# Fitting an antibody to the charged surface of a DUF2845 protein

The site on this DUF2845 domain-containing protein, from an uncultured Desulfobacter species, posed a mixed chemical problem. Arginines and lysines lay among acidic residues, aromatic rings and loop backbone, so a binder had to accommodate charge, hydrogen bonding and nonpolar packing together. All structures and binding effects described here were computed, not measured, and may be mistaken.

Target sequence: MRSYVNTYAFRCGDGKRNLASEGQHKYQILKDCGPPVSKEIVGVDESRGVYRIVEEWLYIINERGSKQMYLIKFDDKGIAVKIDWLGKQI

Starting antibody Fv: VH: EVKLEESGGGLVQPGGSMKLSCVASGFDFDNFEINWVRQSPEKGLEWVAEIQSEDNEEVTYYAESVKGRFTISSDKSKRSVYLQMNNLRAEDTGIYFCSLLLHDGYYWGQGTLVTVSS VL: QAVVTQESALTTSPGETVTLTCRSSTGTSVRGYIVNWVQEKPDHLFTGLIGGTNIRKPGVPARFSGSLIGDKAALTITGAQTDDEAIYFCALESSTDTVFGGGTKLTVL

A model of the two together, with the target as the first chain:
């Protein structure tokens, strides 16, 4: 089982000088970080009452030949409401 | 294990030049984000310069206080990063650290002392 | 230029939980930054603790954790030990530069 760590942001894009961060719209993230490795439309969890998560993007960021995985969860307005580090891709 | 070792510090007169070296080991030196950071009693911990290297492309950034005077560079064959410091001033005095920045934070060397004094 | 503000000093006791905070003084939330935490011990011995706001560096004791609390970043030491007496710096990393805080001197009595 992977351990998820809420990082709120990660470096992405050309030269890793851009930031993907919570609060950004998915179109800004797409512009700054490029396309994710995968996109998934997910079910809505309304039991929490705060955010409706409808979409998740997986990014894999190459760092010294080590690939770090990040998951971005978007609400129904396209806002990144959670960014997690999923650990190293083997 | 990541290891970083700085060298090249010493005493220099104002207006002089000095080149610091950082030899790195314990990681693949093809893609990295390495910084020079200095510490002084007056300013505390101050970021100086950064080099990002990916394959054959390098991007460099500088603090405003050193732009035009300092140049960061690398030599992958020697697993080294350099800081060329020109037109040194008294306020450049401090302990200079080479640090590697990764997703899990900074990896630090032991530092090299630079003293700019008449 | 962003200014990064930390408590200048905090005192705790062995076994207590202590939280150090880090904020940008330009009025922006730290949520637009990547937060890194660094420990300094005598004589200028720097050790990275936390990167990516909450990713603990391998080998760093589990009692160290990072988080965001409101508009501030936080380093929490759960069950402080006397060996944790040190100066703790945060660094706010933006897309173009990094700014270090002034450091918090933690005393453990």
């Amino acid at each position: 089982m992977r351990s998820y760590v809420n990082t709120y942001a990660f470096r992405c894009g050309d030269g890793k000088r851009n930031l993907a961060s919570e609060g950004q719209h998915k179109y800004q993230i797409l512009k700054d970080c490029g396309p994710p490795v995968s996109k998934e439309i997910v079910g809505v969890d309304e039991s929490r009452g705060v955010y409706r998560i409808v979409e998740e993007w997986l990014y894999i960021i190459n760092e010294r030949g080590s690939k770090q995985m990040y998951l971005i969860k978007f609400d129904d307005k396209g806002i990144a409401v959670k960014i997690d580090w999923l650990g190293k891709q083997i | 294990e990541v290891k970083l070792e700085e060298s090249g510090g010493g005493l220099v007169q104002p207006g002089g030049s000095m080149k610091l070296s950082c030899v790195a080991s314990g990681f693949d030196f093809d893609n990295f984000e390495i910084n020079w950071v200095r510490q002084s009693p007056e300013k505390g911990l101050e970021w100086v310069a950064e080099i990002q290297s990916e394959d054959n492309e390098e991007v460099t950034y500088y603090a405003e206080s050193v732009k035009g005077r300092f140049t960061i560079s690398s030599d992958k064959s020697k697993r080294s990063v350099y800081l060329q410091m020109n037109n040194l001033r008294a306020e450049d005095t401090g302990i200079y650290f080479c640090s590697l920045l990764l997703h899990d934070g900074y990896y630090w060397g032991q530092g090299t002392l630079v003293t700019v004094s008449s | 230029q962003a200014v990064v503000t930390q408590e200048s000093a905090l005192t705790t006791s062995p076994g207590e939980t202590v939280t150090l905070t880090c904020r940008s003084s330009t009025g922006t939330s730290v949520r637009g930054y990547i937060v890194n935490w660094v420990q300094e011990k005598p004589d200028h011995l720097f050790t990275g603790l936390i990167g990516g706001t909450n990713i603990r560096k391998p080998g760093v004791p589990a009692r160290f954790s990072g988080s965001l609390i409101g508009d501030k970043a936080a380093l929490t030491i759960t069950g402080a030990q006397t060996d944790d007496e040190a100066i703790y710096f945060c660094a706010l990393e933006s897309s173009t530069d990094t700014v270090f805080g002034g450091g918090t001197k933690l005393t453990v009595l």

H: and L: mark the antibody's heavy and light chains, each numbered sequentially, and unprefixed residues belong to the target. Initially, H:Glu33 and L:Glu93 paired with Arg11, H:Glu50 paired with Arg17, and L:Ile34 lay against Ala9, Phe10, Arg11 and Leu19. Each variant was built on, and compared with, the best design so far, called the working design.

## 1. H:Glu54 and L:Thr53

With H:Glu54 to Tyr in CDR-H2 and L:Thr53 to Met in CDR-L2, the modelled interface improved. The glutamate had only grazed Lys16, whereas the tyrosine rested on Gly15, where a flat ring can approach the backbone closely. Methionine traded threonine's hydrogen bond to the Thr7 backbone for packing there, while staying against Tyr8. Added nonpolar contact may have helped, but neither mutation was tested alone. Both entered the working design.

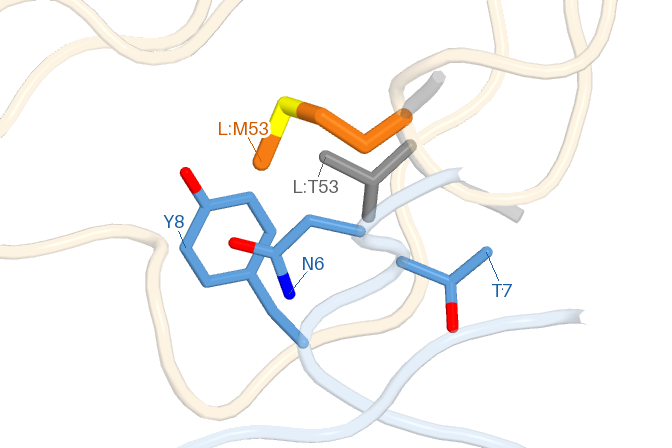
L:Thr53 to Met beside Asn6, Thr7 and Tyr8, with the old side chain gray, the new one orange and target residues blue. These views use one predicted model apiece and draw its polar contacts as dashes; the discussion ignores those that don't recur across predictions.

## 2. H:Glu57 and L:Ile55

Combining H:Glu57 to Tyr with L:Ile55 to Met made the modelled interface deteriorate. The tyrosine hydrogen-bonded to the Asn62 backbone, where glutamate had made no lasting contact. Methionine kept isoleucine's contact with Trp85 but lost Thr7. A branched side chain may have fitted better there, although either mutation could have been responsible.

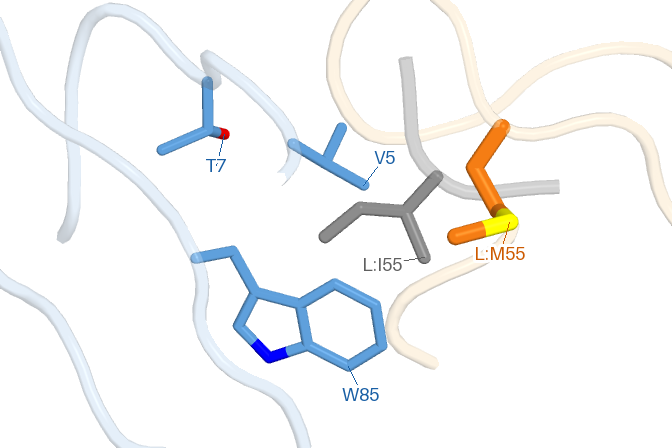
L:Ile55 to Met near Val5, Thr7 and Trp85.

## 3. H:Glu57

H:Glu57 to Asn left the modelled interface essentially unchanged. Neither side chain engaged the target consistently, suggesting that this CDR-H2 charge mattered little. The working design kept glutamate.

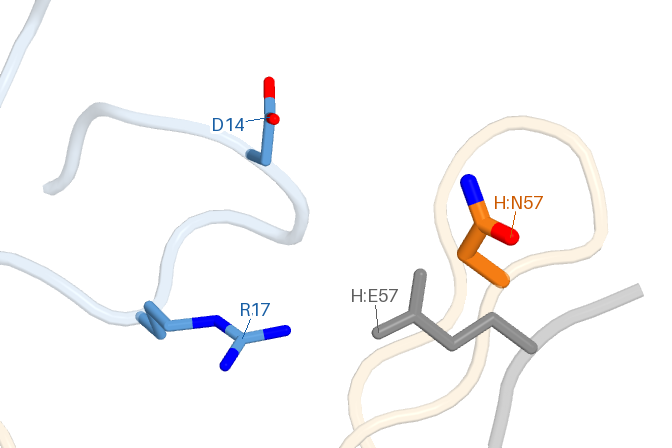
H:Glu57 to Asn, shown with Asp14 and Arg17.

## 4. H:Val59 and L:Ile55

The modelled interface deteriorated sharply with H:Val59 to Ser and L:Ile55 to Phe. The valine had lacked a stable target contact, while the isoleucine had touched Thr7 and Trp85. A rigid ring might have crowded that spot, but the variant's placement was too uncertain to show a cause or separate the mutations.

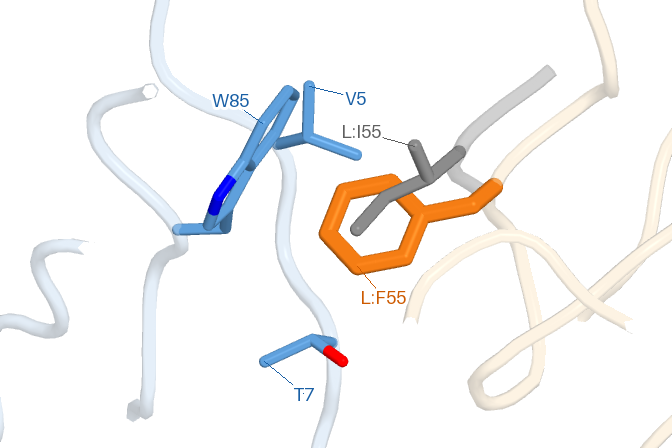
L:Ile55 to Phe, shown with Val5, Thr7 and Trp85.

## 5. L:Gly52

L:Gly52 to Tyr made no appreciable difference to the modelled interface. Glycine had merely brushed Asn6 and Thr7. Tyrosine lay against Thr7 and Arg64 and hydrogen-bonded to Glu63, while H:Phe27 lost contact with Arg64. Gains and losses may have cancelled, and glycine was retained.

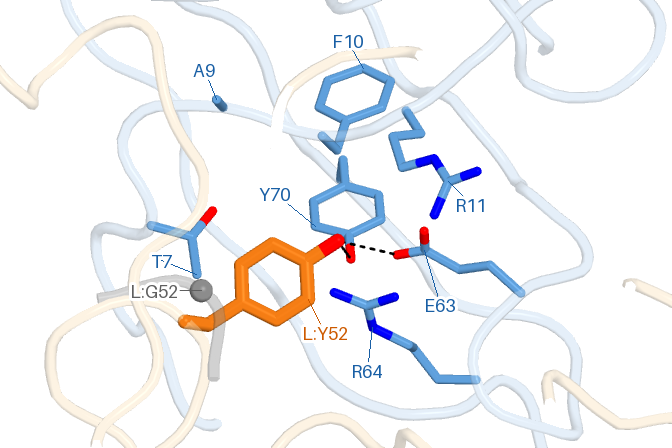
L:Gly52 to Tyr among target residues including Thr7, Glu63 and Arg64.

## 6. H:His103

After H:His103 to Phe in CDR-H3, the modelled interface deteriorated. Histidine had hydrogen-bonded to Glu63 and nestled against Gln68 and Trp85. Phenylalanine kept the Trp85 contact and formed a backbone hydrogen bond with Arg64 as the antibody shifted. Its ring lacks histidine's polar nitrogens, which this partly polar site probably needed.

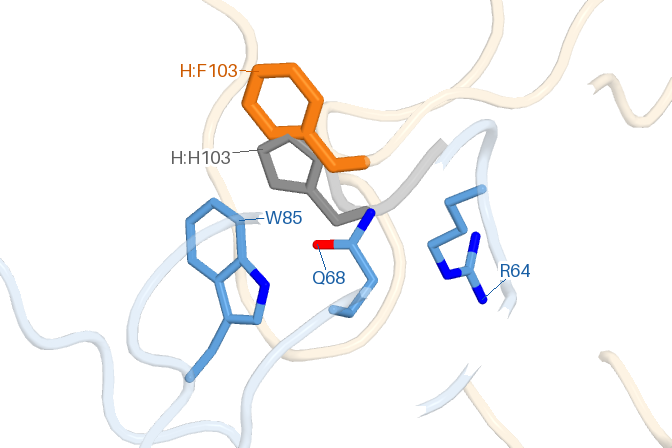
H:His103 to Phe near Arg64, Gln68 and Trp85, with the old binder laid onto the new pose.

## 7. L:Ser94

The modelled interface held steady with L:Ser94 to Ala in CDR-L3. Serine had been in marginal contact with Arg11 and Leu19, and alanine hydrogen-bonded to Arg11 through its backbone. The hydroxyl appeared dispensable, but removing it offered no advantage, so serine stayed.

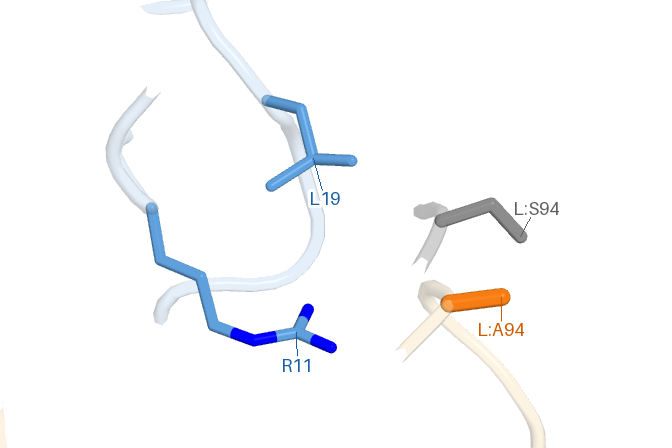
L:Ser94 to Ala beside Arg11 and Leu19.

## 8. H:Leu101

H:Leu101 to Pro improved the modelled interface greatly. Local contacts did not explain this, since leucine had only skimmed Arg64 and proline only skimmed Arg64 and Gly65. Elsewhere, H:Glu33 gained a salt bridge to Lys16, contact with Glu63 and a hydrogen bond to the Arg64 backbone. H:Phe27 and H:Asp28 left Arg64, and H:Leu102 left Glu63.

Proline restricts backbone rotation, so it may have held CDR-H3 in a shape that seated the heavy chain better. The mutation joined the working design.

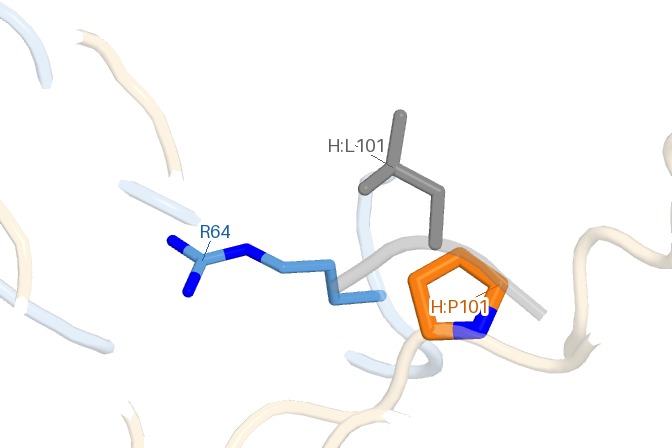
H:Leu101 to Pro near Arg64, with the old binder laid onto the new pose.

## 9. L:Asn54

With L:Asn54 to Ser, the modelled interface was about the same. Both residues hydrogen-bonded to the Asn6 backbone, suggesting that either small polar side chain could serve, although some heavy-chain contacts rearranged. Asparagine remained.

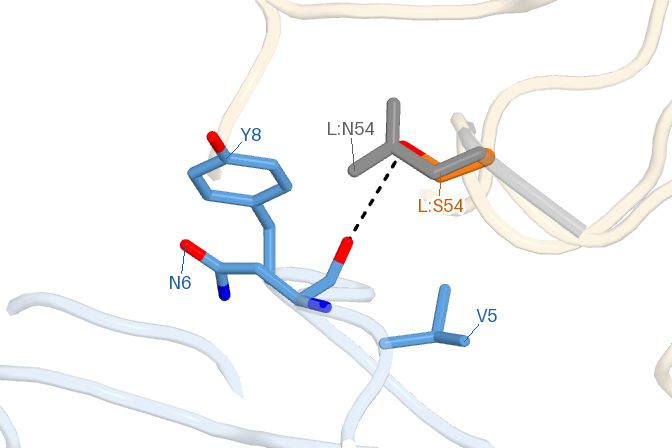
L:Asn54 to Ser near Val5, Asn6 and Tyr8.

## 10. L:Tyr33 and L:Ser95

Pairing L:Tyr33 to Phe in CDR-L1 with L:Ser95 to Leu in CDR-L3 caused the modelled interface to deteriorate markedly. Both aromatic residues made only glancing contact. Serine, however, had hydrogen-bonded to Arg11 through its own backbone and to the backbone of Arg17. Leucine still touched Arg17 and Asn18 but lost those bonds, and the antibody moved. Disrupting this polar anchor was a plausible cause, though the tyrosine mutation may have contributed.

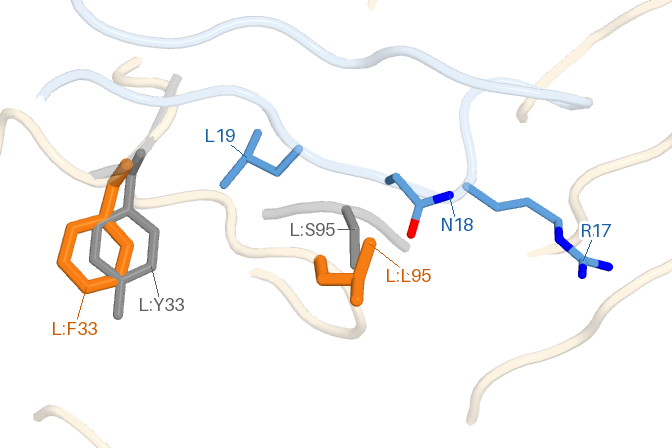
L:Ser95 to Leu and L:Tyr33 to Phe, with Arg17, Asn18 and Leu19.

## 11. L:Gly52

A steep deterioration of the modelled interface followed L:Gly52 to Pro. Glycine's faint contact with Asn6 and Thr7 became a faint contact with Arg64. L:Met53 moved from Tyr8 to Val5 and Thr7, and H:His103 lost Gln68 and Trp85. Because the larger tyrosine had been tolerated earlier, proline's backbone constraint seemed a likelier cause than bulk.

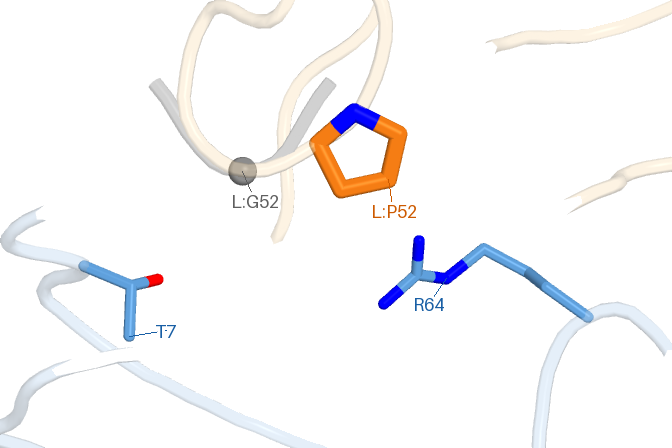
L:Gly52 to Pro near Thr7 and Arg64.

## 12. H:His103

H:His103 to Phe, now alongside H:Pro101, made the modelled interface deteriorate severely. In this working design, histidine had hydrogen-bonded to Gln68, shared a backbone hydrogen bond with Arg64, and rested on Trp85 and Lys88. Phenylalanine scarcely reached Arg64 and Gln68. Losses in both backgrounds suggested that aromatic character could not replace histidine's compact, polar ring.

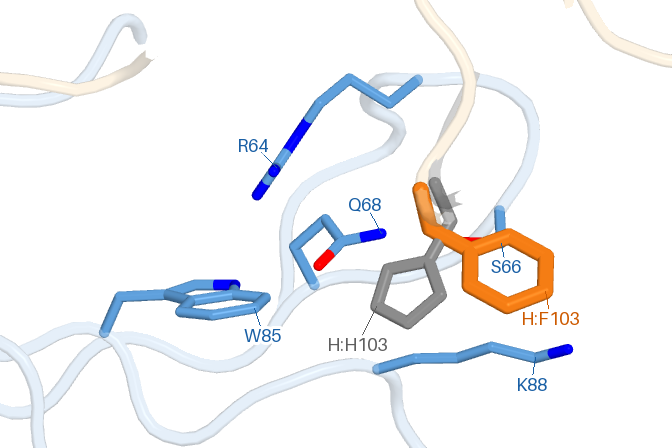
H:His103 to Phe among Arg64, Ser66, Gln68, Trp85 and Lys88.

## 13. H:Tyr54

The modelled interface changed little with H:Tyr54 to Phe. By now, tyrosine lay against Asn62, Glu63 and Gly65 and hydrogen-bonded to the backbone from Glu63 to Gly65. Phenylalanine settled on Asp14 and Gly15 instead, while H:Glu33 switched its salt bridge from Lys16 to Arg11. This alternative arrangement apparently compensated for the missing hydroxyl. Tyrosine was kept.

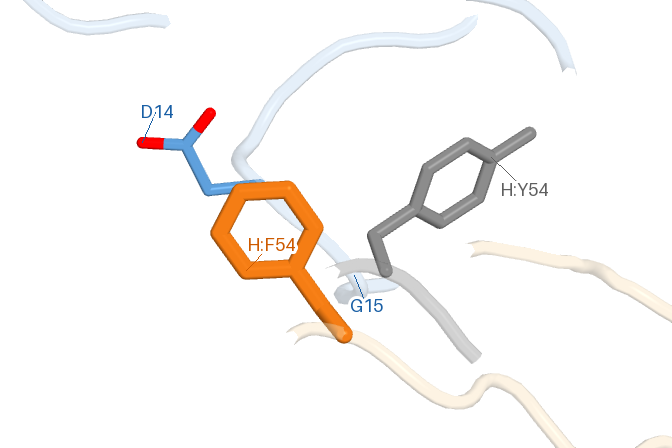
H:Tyr54 to Phe near Asp14 and Gly15, with the old binder laid onto the new pose.

## 14. H:Tyr54 and L:Met53

When H:Tyr54 to Trp was combined with L:Met53 to Lys, the modelled interface deteriorated drastically. Tyrosine had fitted against the Asn62 to Gly65 stretch, and methionine against Tyr8. No reliable binding arrangement emerged, so either tryptophan's bulk or an added positive charge facing a basic site could have been responsible.

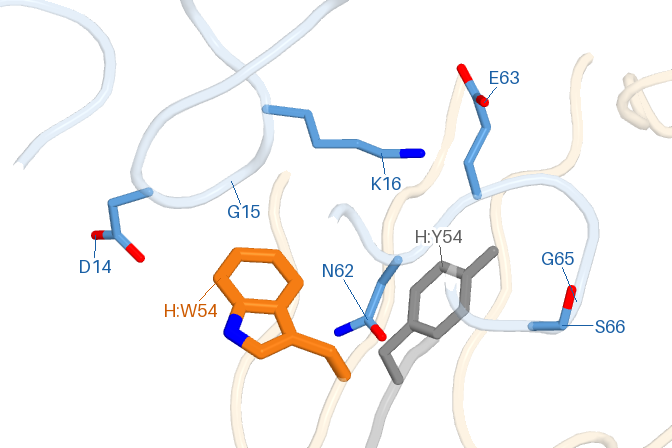
H:Tyr54 to Trp near Gly15, Lys16, Asn62 and Glu63, with the variant laid onto the earlier design's pose.

## 15. H:Glu33

H:Glu33 to Asp in CDR-H1 had little net effect on the modelled interface. The shorter acid gave up Lys16, Glu63 and the Arg64 backbone but formed salt bridges with Arg11 and Arg64. With several basic partners nearby, either length seemed workable. Glutamate stayed.

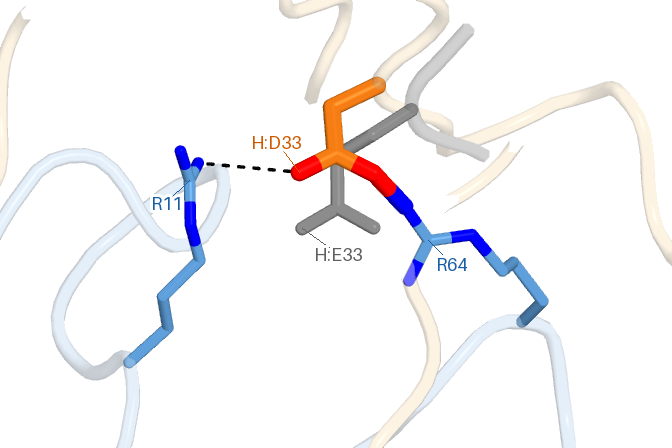
H:Glu33 to Asp with Arg11 and Arg64, the old binder laid onto the new pose.

## 16. L:Lys57

With L:Lys57 to Phe in CDR-L2, the modelled interface improved. Lysine had placed a positive charge close to Arg64, whereas phenylalanine packed against that arginine. Relieving repulsion and supplying an aromatic surface probably outweighed the loss of the hydrogen bond between H:His103 and Gln68. The mutation was carried forward.

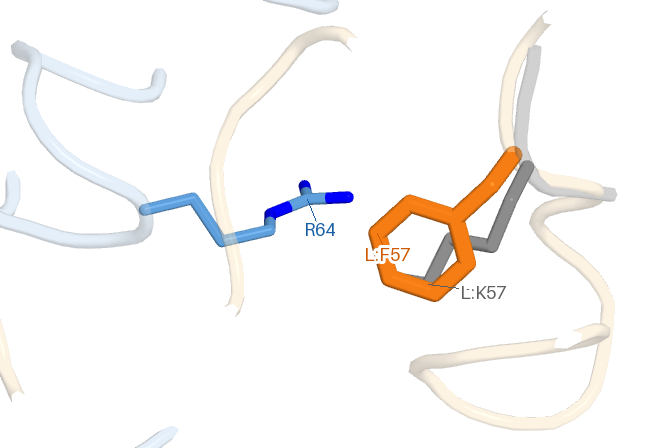
L:Lys57 to Phe beside Arg64.

## The resulting design

The best design carried H:Glu54 to Tyr, H:Leu101 to Pro, L:Thr53 to Met and L:Lys57 to Phe. Its modelled interface was confidently predicted and greatly improved over the start.

Final antibody Fv: VH: EVKLEESGGGLVQPGGSMKLSCVASGFDFDNFEINWVRQSPEKGLEWVAEIQSYDNEEVTYYAESVKGRFTISSDKSKRSVYLQMNNLRAEDTGIYFCSLPLHDGYYWGQGTLVTVSS VL: QAVVTQESALTTSPGETVTLTCRSSTGTSVRGYIVNWVQEKPDHLFTGLIGGMNIRFPGVPARFSGSLIGDKAALTITGAQTDDEAIYFCALESSTDTVFGGGTKLTVL

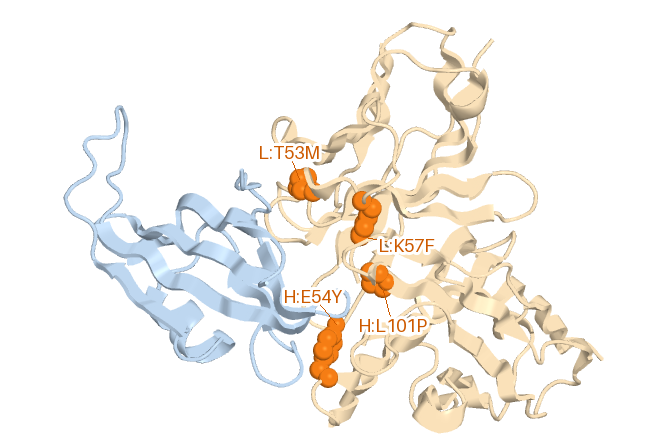
The whole final complex, with the target pale blue, the binder pale orange and side chains differing from the start as orange spheres.

## What the target wanted

The predictions favored matching each basic residue to its surroundings. Acids at H:50 and L:93 paired with Arg11, and H:Glu33 met Lys16, though aspartate also served there. Beside Arg64, phenylalanine was preferred to lysine at L:57.

In the final model, nonpolar side chains covered the target's N-terminal stretch: L:Ile34 on Ala9, Phe10 and nearby Leu19, L:Met53 and L:Leu68 on Tyr8, and L:Ile55 on Val5, Thr7 and the neighboring Trp85. Small polar residues at L:54 and L:95 hydrogen-bonded to target backbone. On the heavy chain, the predictions favored proline at H:101 and histidine at H:103, and accepted tyrosine or phenylalanine at H:54.

The clearest choices to avoid were phenylalanine at H:103, proline at L:52 and lysine at L:57. Bulk at L:95, replacements for L:Ile55, tryptophan at H:54 and lysine at L:53 were also suspect, but appeared only in paired mutations.